# Fitting a minibinder to the loops and helices of an Rhs protein

A surface rich in glycine and proline poses a chemical problem: a binder must find partners for exposed backbone groups while accommodating the charged and aromatic side chains nearby. Such a site lies on the target considered here, the Type IV secretion protein Rhs, of which the sequence below may represent a single domain.

Target sequence: MPNPNSPNGCYQRHGYTVERTPRKSGAGHHRAIYDQNGQQVLNRAGYDAEIQFCTEHGLMLKEDQVPLQTA

Starting minibinder, 77 residues: SASKKEIYRVVDNLEELAYNYGLHEESFNPKSPEAQELIRIIRDFLEKNPDRARDFLEELEKSQLRVARIIAKRLMS

All structures were computed, and every binding verdict was a prediction drawn from them rather than a measurement.

In the starting model, the binder's first helix ran from the target's G26–H29 loop to its N-terminal segment and the helix bearing target Y47. Each mutant was built on the working design, the best obtained up to that point. Residues belong to the binder unless marked as the target's.

## The first helix and its surroundings

Predicted binding after Y19D/N20R was far worse than that of the working design. Y19 had rested against target P7, R31, Y47 and E50, hydrogen bonding to the target's E50 and Y47 backbone. N20 had touched target P2 and bonded to target N8. The mutant could not be placed reliably, plausibly because two charged residues could not replace an enclosed aromatic ring and a compact amide.

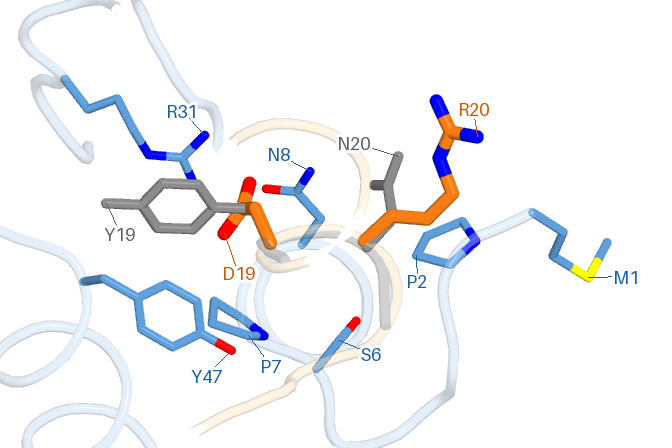
Y19D/N20R laid onto the earlier pose near target P2, P7, N8 and Y47, with old side chains gray, new ones orange and target residues blue. The close-ups each come from a single predicted structure, whose polar contacts are dashed; some don't hold up in repeat predictions, and the text doesn't count them.

For A18L/N20K, the computed verdict was strongly unfavorable. A18 had lain against target Y47 and bonded to it through the backbone, but the mutant had no dependable pose. Replacing N20 with a long cation was again a suspect, although its effect could not be separated from that of the leucine.

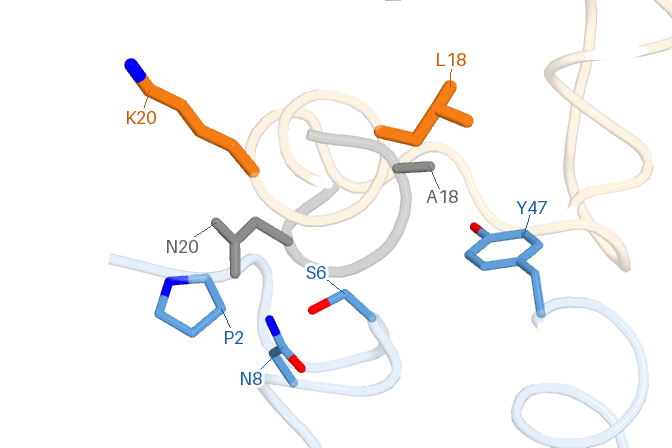
A18L/N20K laid onto the earlier pose beside target P2, S6, N8 and Y47.

Carrying E16D/E59L, the binder was predicted to bind like the working design. E16 had only grazed target N8, whereas D16 formed a salt bridge with target R20. In helix 3, position 59 traded a hydrogen bond to the backbone of target A27 for nonpolar contact with that residue. The effects may have been small or offsetting, and neither mutation was kept.

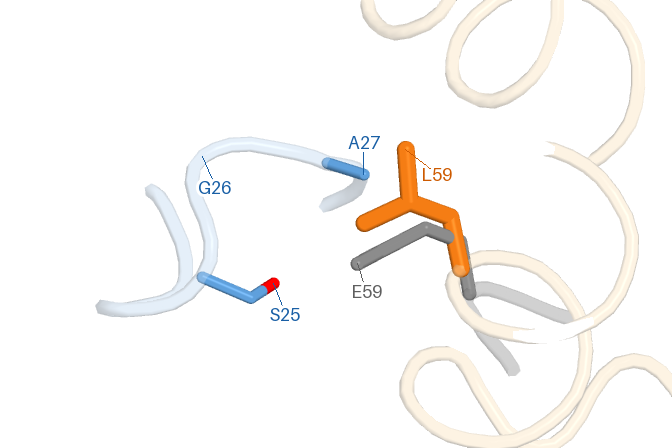
E59L beside target S25, G26 and A27.

Modelled affinity after E15K/E16R was greatly reduced. E15 had lain over target G28 and hydrogen bonded to the backbone of target H29, and no reliable pose remained. Lysine cannot accept a hydrogen bond as a carboxylate does, and both new cations may have been repelled by nearby target arginines.

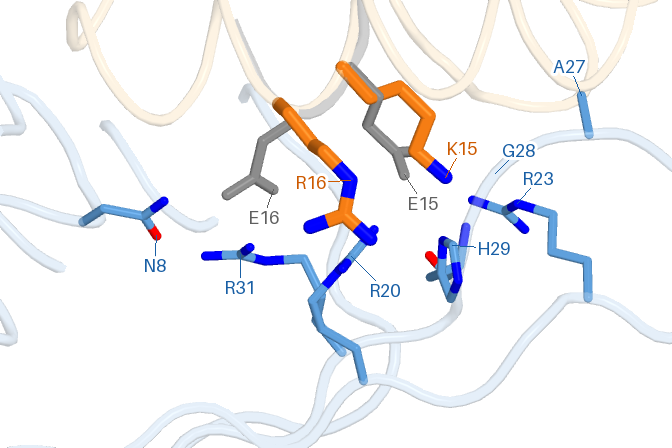
E15K/E16R laid onto the earlier pose near target N8, R20, G28, H29 and R31.

Expected binding after K4R was on par with that of the working design. Neither side chain made lasting contact with the target, consistent with a neutral exchange of cations. Elsewhere, D12 gained a hydrogen bond to target H29, while H24 lost contact with target I51. The starting sequence remained the working design.

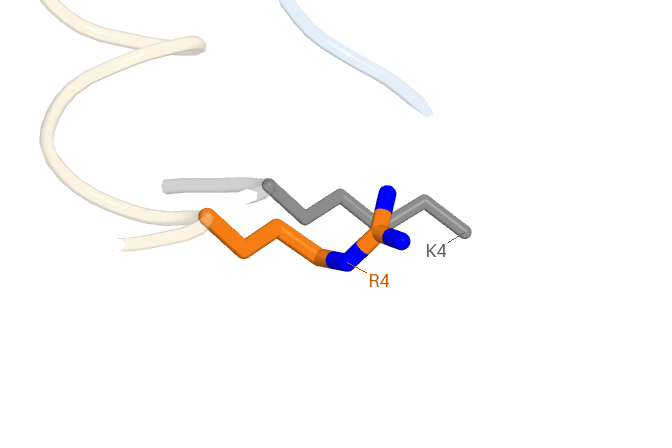
K4R, with no target residue close enough to be drawn.

## The binder loops and the second helix

For L23F/E34D, the predicted verdict was favorable, and this mutant became the working design. In the loop after helix 1, F23 kept the backbone hydrogen bond to target Y47. In helix 2, the shorter D34 kept the hydrogen bond to target N3. These unchanged contacts did not explain the gain or show which mutation supplied it.

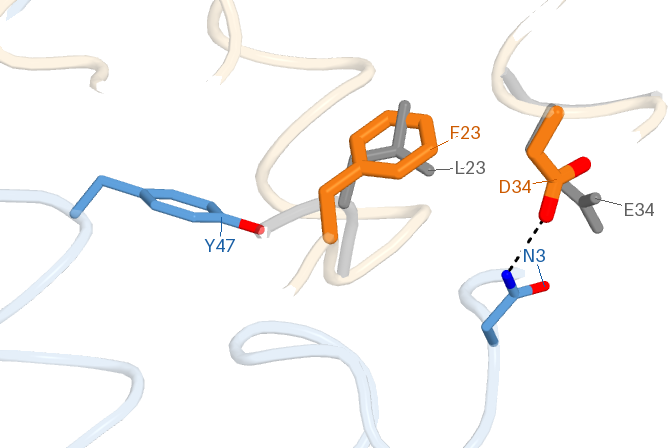
L23F/E34D with target N3 and Y47.

Carrying F23N/Q64D, the binder was expected to bind far worse than the working design. N23 lost the backbone bond and merely brushed target Y47, while loop residue 64 gave up its faint contact with target G46 and Y47. Hydrogen bonds from A18, Y19 and Y21 to target Y47, E50 and N3, respectively, also disappeared. A hydrophobic residue at 23 may have braced this region, though the new charge at 64 could have shared the blame.

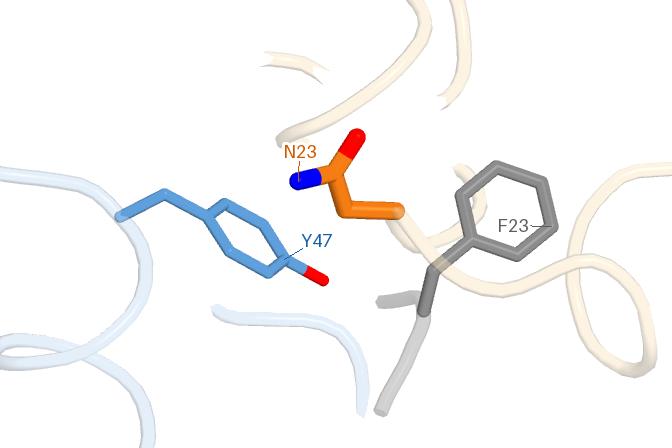
F23N beside target Y47.

## The target's glycine-rich loop

Predicted affinity after Y8I fell sharply. In helix 1, the tyrosine had covered target G26 and A27, whereas isoleucine reached only the glycine. The hydrogen bonds from A18, Y19 and Y21 lost in the preceding mutant were lost here too. A flat ring probably suited this exposed backbone better than a short, branched side chain, and may have helped seat the whole helix.

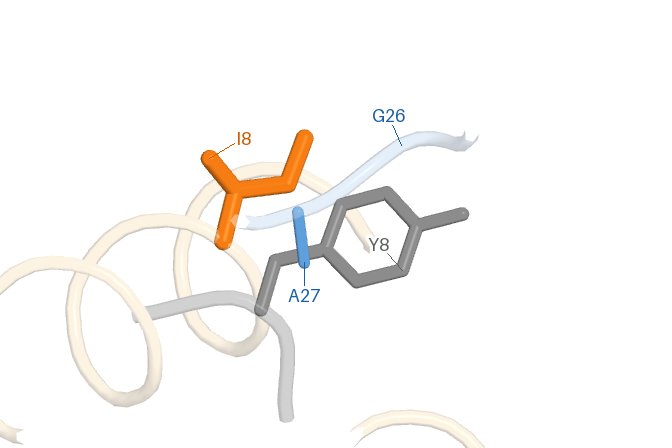
Y8I beside target G26 and A27.

Computed binding after S63A was better than that of the working design, and the mutation was carried forward. Serine, at the end of helix 3, had lightly touched target R23; alanine brushed target A27 as well. E15 gained a hydrogen bond to target H29 and the K62 backbone gained one to target R23, although L65 left target Y47. Alanine favors helices and has no hydroxyl to desolvate, which may have helped its neighbors settle.

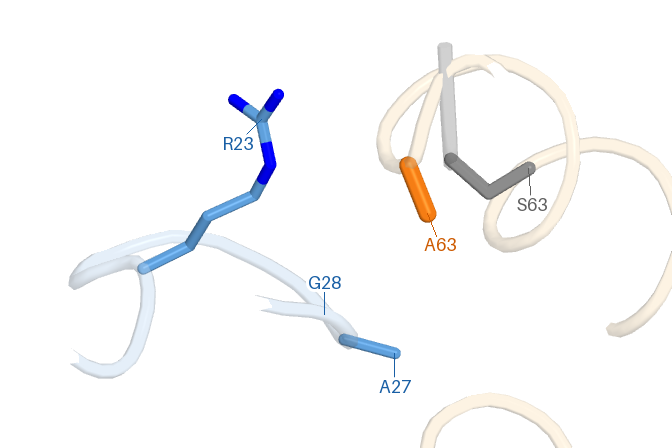
S63A near target R23, A27 and G28.

For D12Q/K62W, the modelled verdict was unfavorable. Position 12 exchanged its hydrogen bond to the backbone of target G28 for contact with target H29, and E15 lost its newly gained bond to that histidine. W62 lay against target G26 and bonded to the backbone of target S25, but the link to target R23 was gone. The new contacts apparently did not repay those displaced.

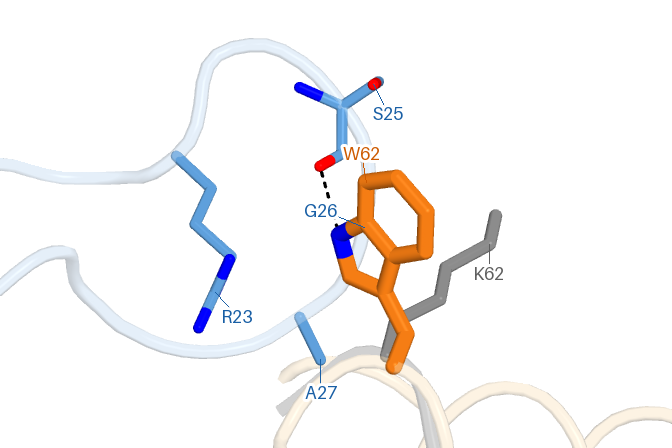
K62W near target R23, S25, G26 and A27.

Carrying Y21E/K62Y, the binder was predicted to bind worse than the working design. E21 retained its backbone bond to target N3 and added a side-chain bond. Y62 retained its backbone bond to target R23 while leaning against target R23 and G26. The contacts did not account for the decline.

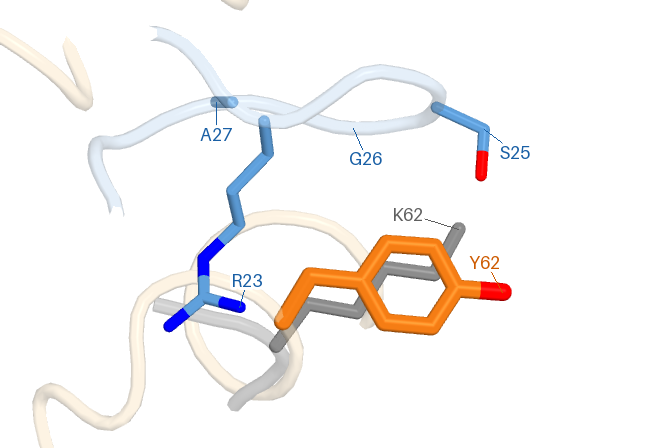
K62Y near target R23, S25, G26 and A27.

## Along the binding face of the first helix

Predicted binding after A18R/Y21F matched that of the working design, and the pair was not adopted. R18 still lay against target Y47 but lacked alanine's backbone bond, while F21 preserved the backbone bond to target N3. E16 gained a hydrogen bond to target N8, whereas E15, H24 and K62 lost interactions with target H29, I51 and R23, respectively. Position 18 seemed to have room for a long side chain.

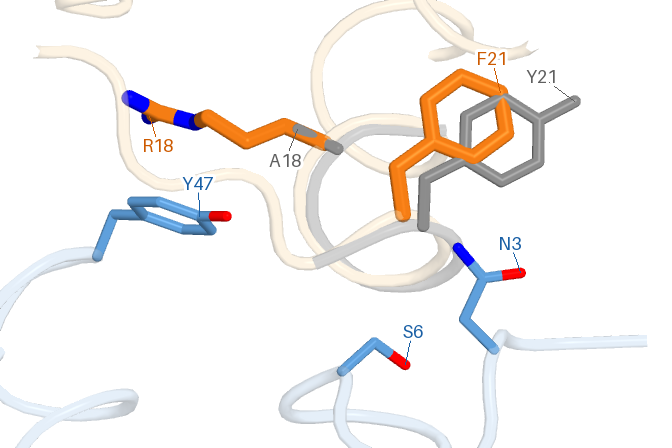
A18R/Y21F with target N3, S6 and Y47.

For Y19E/N20K, the computed verdict was strongly unfavorable. Besides their side-chain contacts, Y19 and N20 had used their backbones to bond with target N3, S6 and N8. The mutant had no trustworthy pose. As with Y19D/N20R, charged replacements probably disrupted the close fit on which this backbone pairing depended.

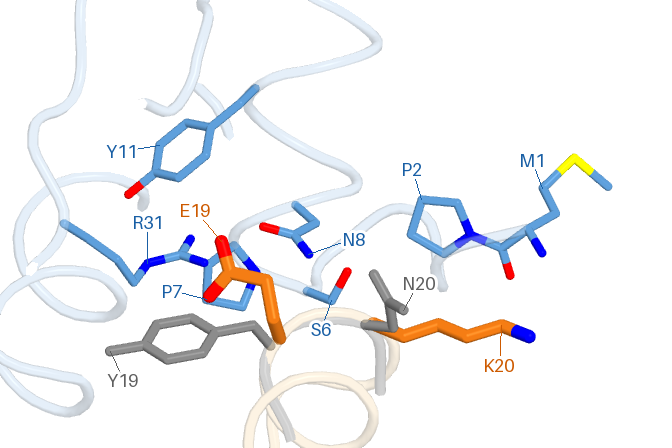
Y19E/N20K laid onto the earlier pose near target P2, S6, P7, N8 and R31.

Carrying D12Q/E15D, the binder was expected to bind far worse than the working design. Q12 kept the bond to the backbone of target G28 and added one to target H29. D15 preserved the glutamate's contacts and added a salt bridge with target R20. The contacts thus left the loss unexplained. Aspartate's shorter reach and lower helix propensity might have mattered, but D12Q had also appeared in an earlier unfavorable mutant.

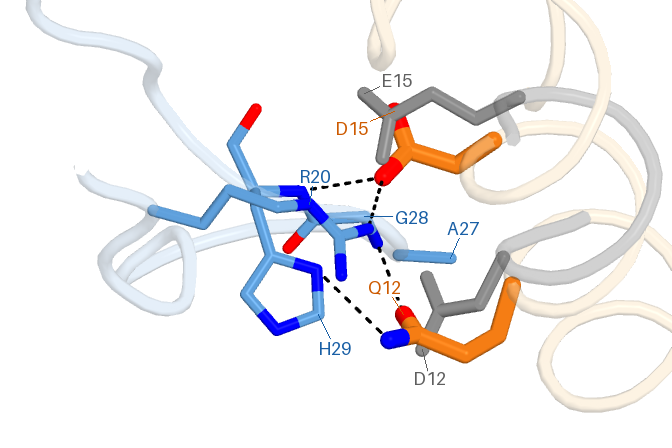
D12Q/E15D with target R20, A27, G28 and H29.

Modelled affinity after K4R/A18I improved, and both mutations entered the working design. R4 made no sustained target contact, while I18 rested against target Y47 without alanine's backbone bond. Because K4R alone had been neutral in the starting design, the likelier contributor was isoleucine, which offered the ring more nonpolar surface. That reading would point to N20K as the main liability in A18L/N20K, although leucine was never tested alone.

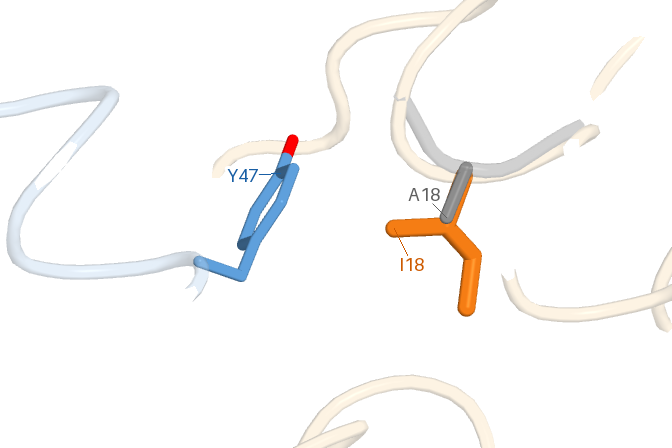
A18I beside target Y47.

Expected binding after D12T/F23M was level with that of the working design, which was retained. T12 kept the hydrogen bond to the backbone of target G28 and nestled against that residue, while M23 kept its backbone bond to target Y47. The G22 backbone gained a bond to target Y47, and E15 lost a salt bridge with target R20 present in the working design. A small polar residue at 12 and a hydrophobic one at 23 apparently preserved the necessary chemistry.

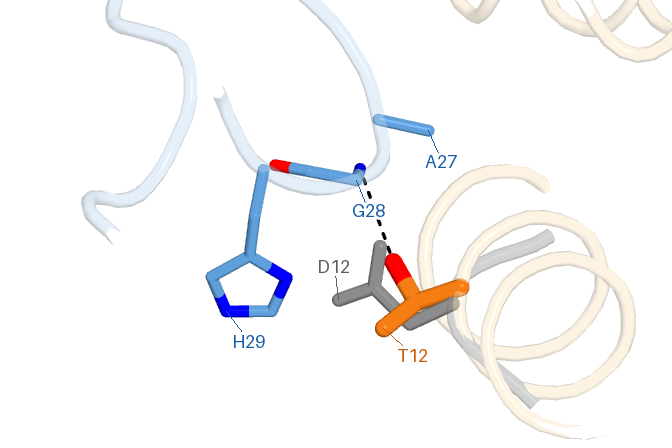
D12T near target A27, G28 and H29.

## The assembled interface

The best design carried K4R/A18I/L23F/E34D/S63A. It had a confidently modelled interface and was predicted to bind far better than the starting design.

Final sequence: SASRKEIYRVVDNLEELIYNYGFHEESFNPKSPDAQELIRIIRDFLEKNPDRARDFLEELEKAQLRVARIIAKRLMS

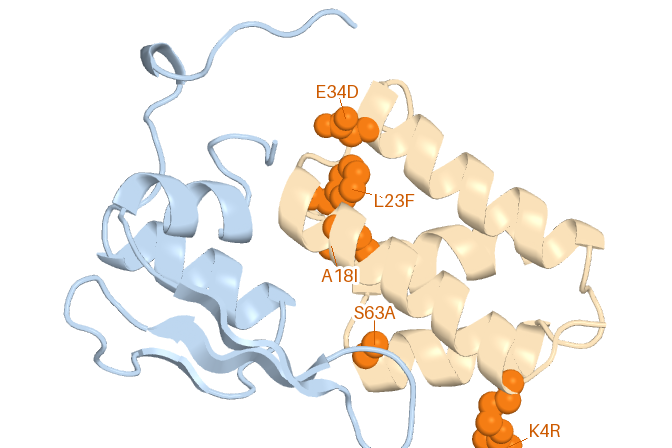
The final complex, with the target pale blue, the binder pale orange and side chains that differ from the start as orange spheres.

Along the target's glycine-rich loop, the predictions favored an aromatic Y8, a short polar residue at 12, glutamate at 15 and alanine at 63. Toward the target's N-terminal segment, they favored keeping the ring of Y19 and the amide of N20, with D34 bonding to target N3. Around target Y47, they favored hydrophobic side chains at 18 and 23. V11 against target A27, H24 against target I51 and the salt bridge from R66 to target D48 also featured in the final model, but these positions were never varied.

The predictions argued against isoleucine at 8 and, on the evidence of paired mutations only, against charges at 19 and 20, cations at 15 and 16, glutamine at 12, bulky aromatics at 62 and the combination F23N/Q64D. Extra contacts did not reliably improve predicted binding, so the favored course was to preserve the first helix's aromatic contacts and its pairing with the target backbone while refining the residues around them.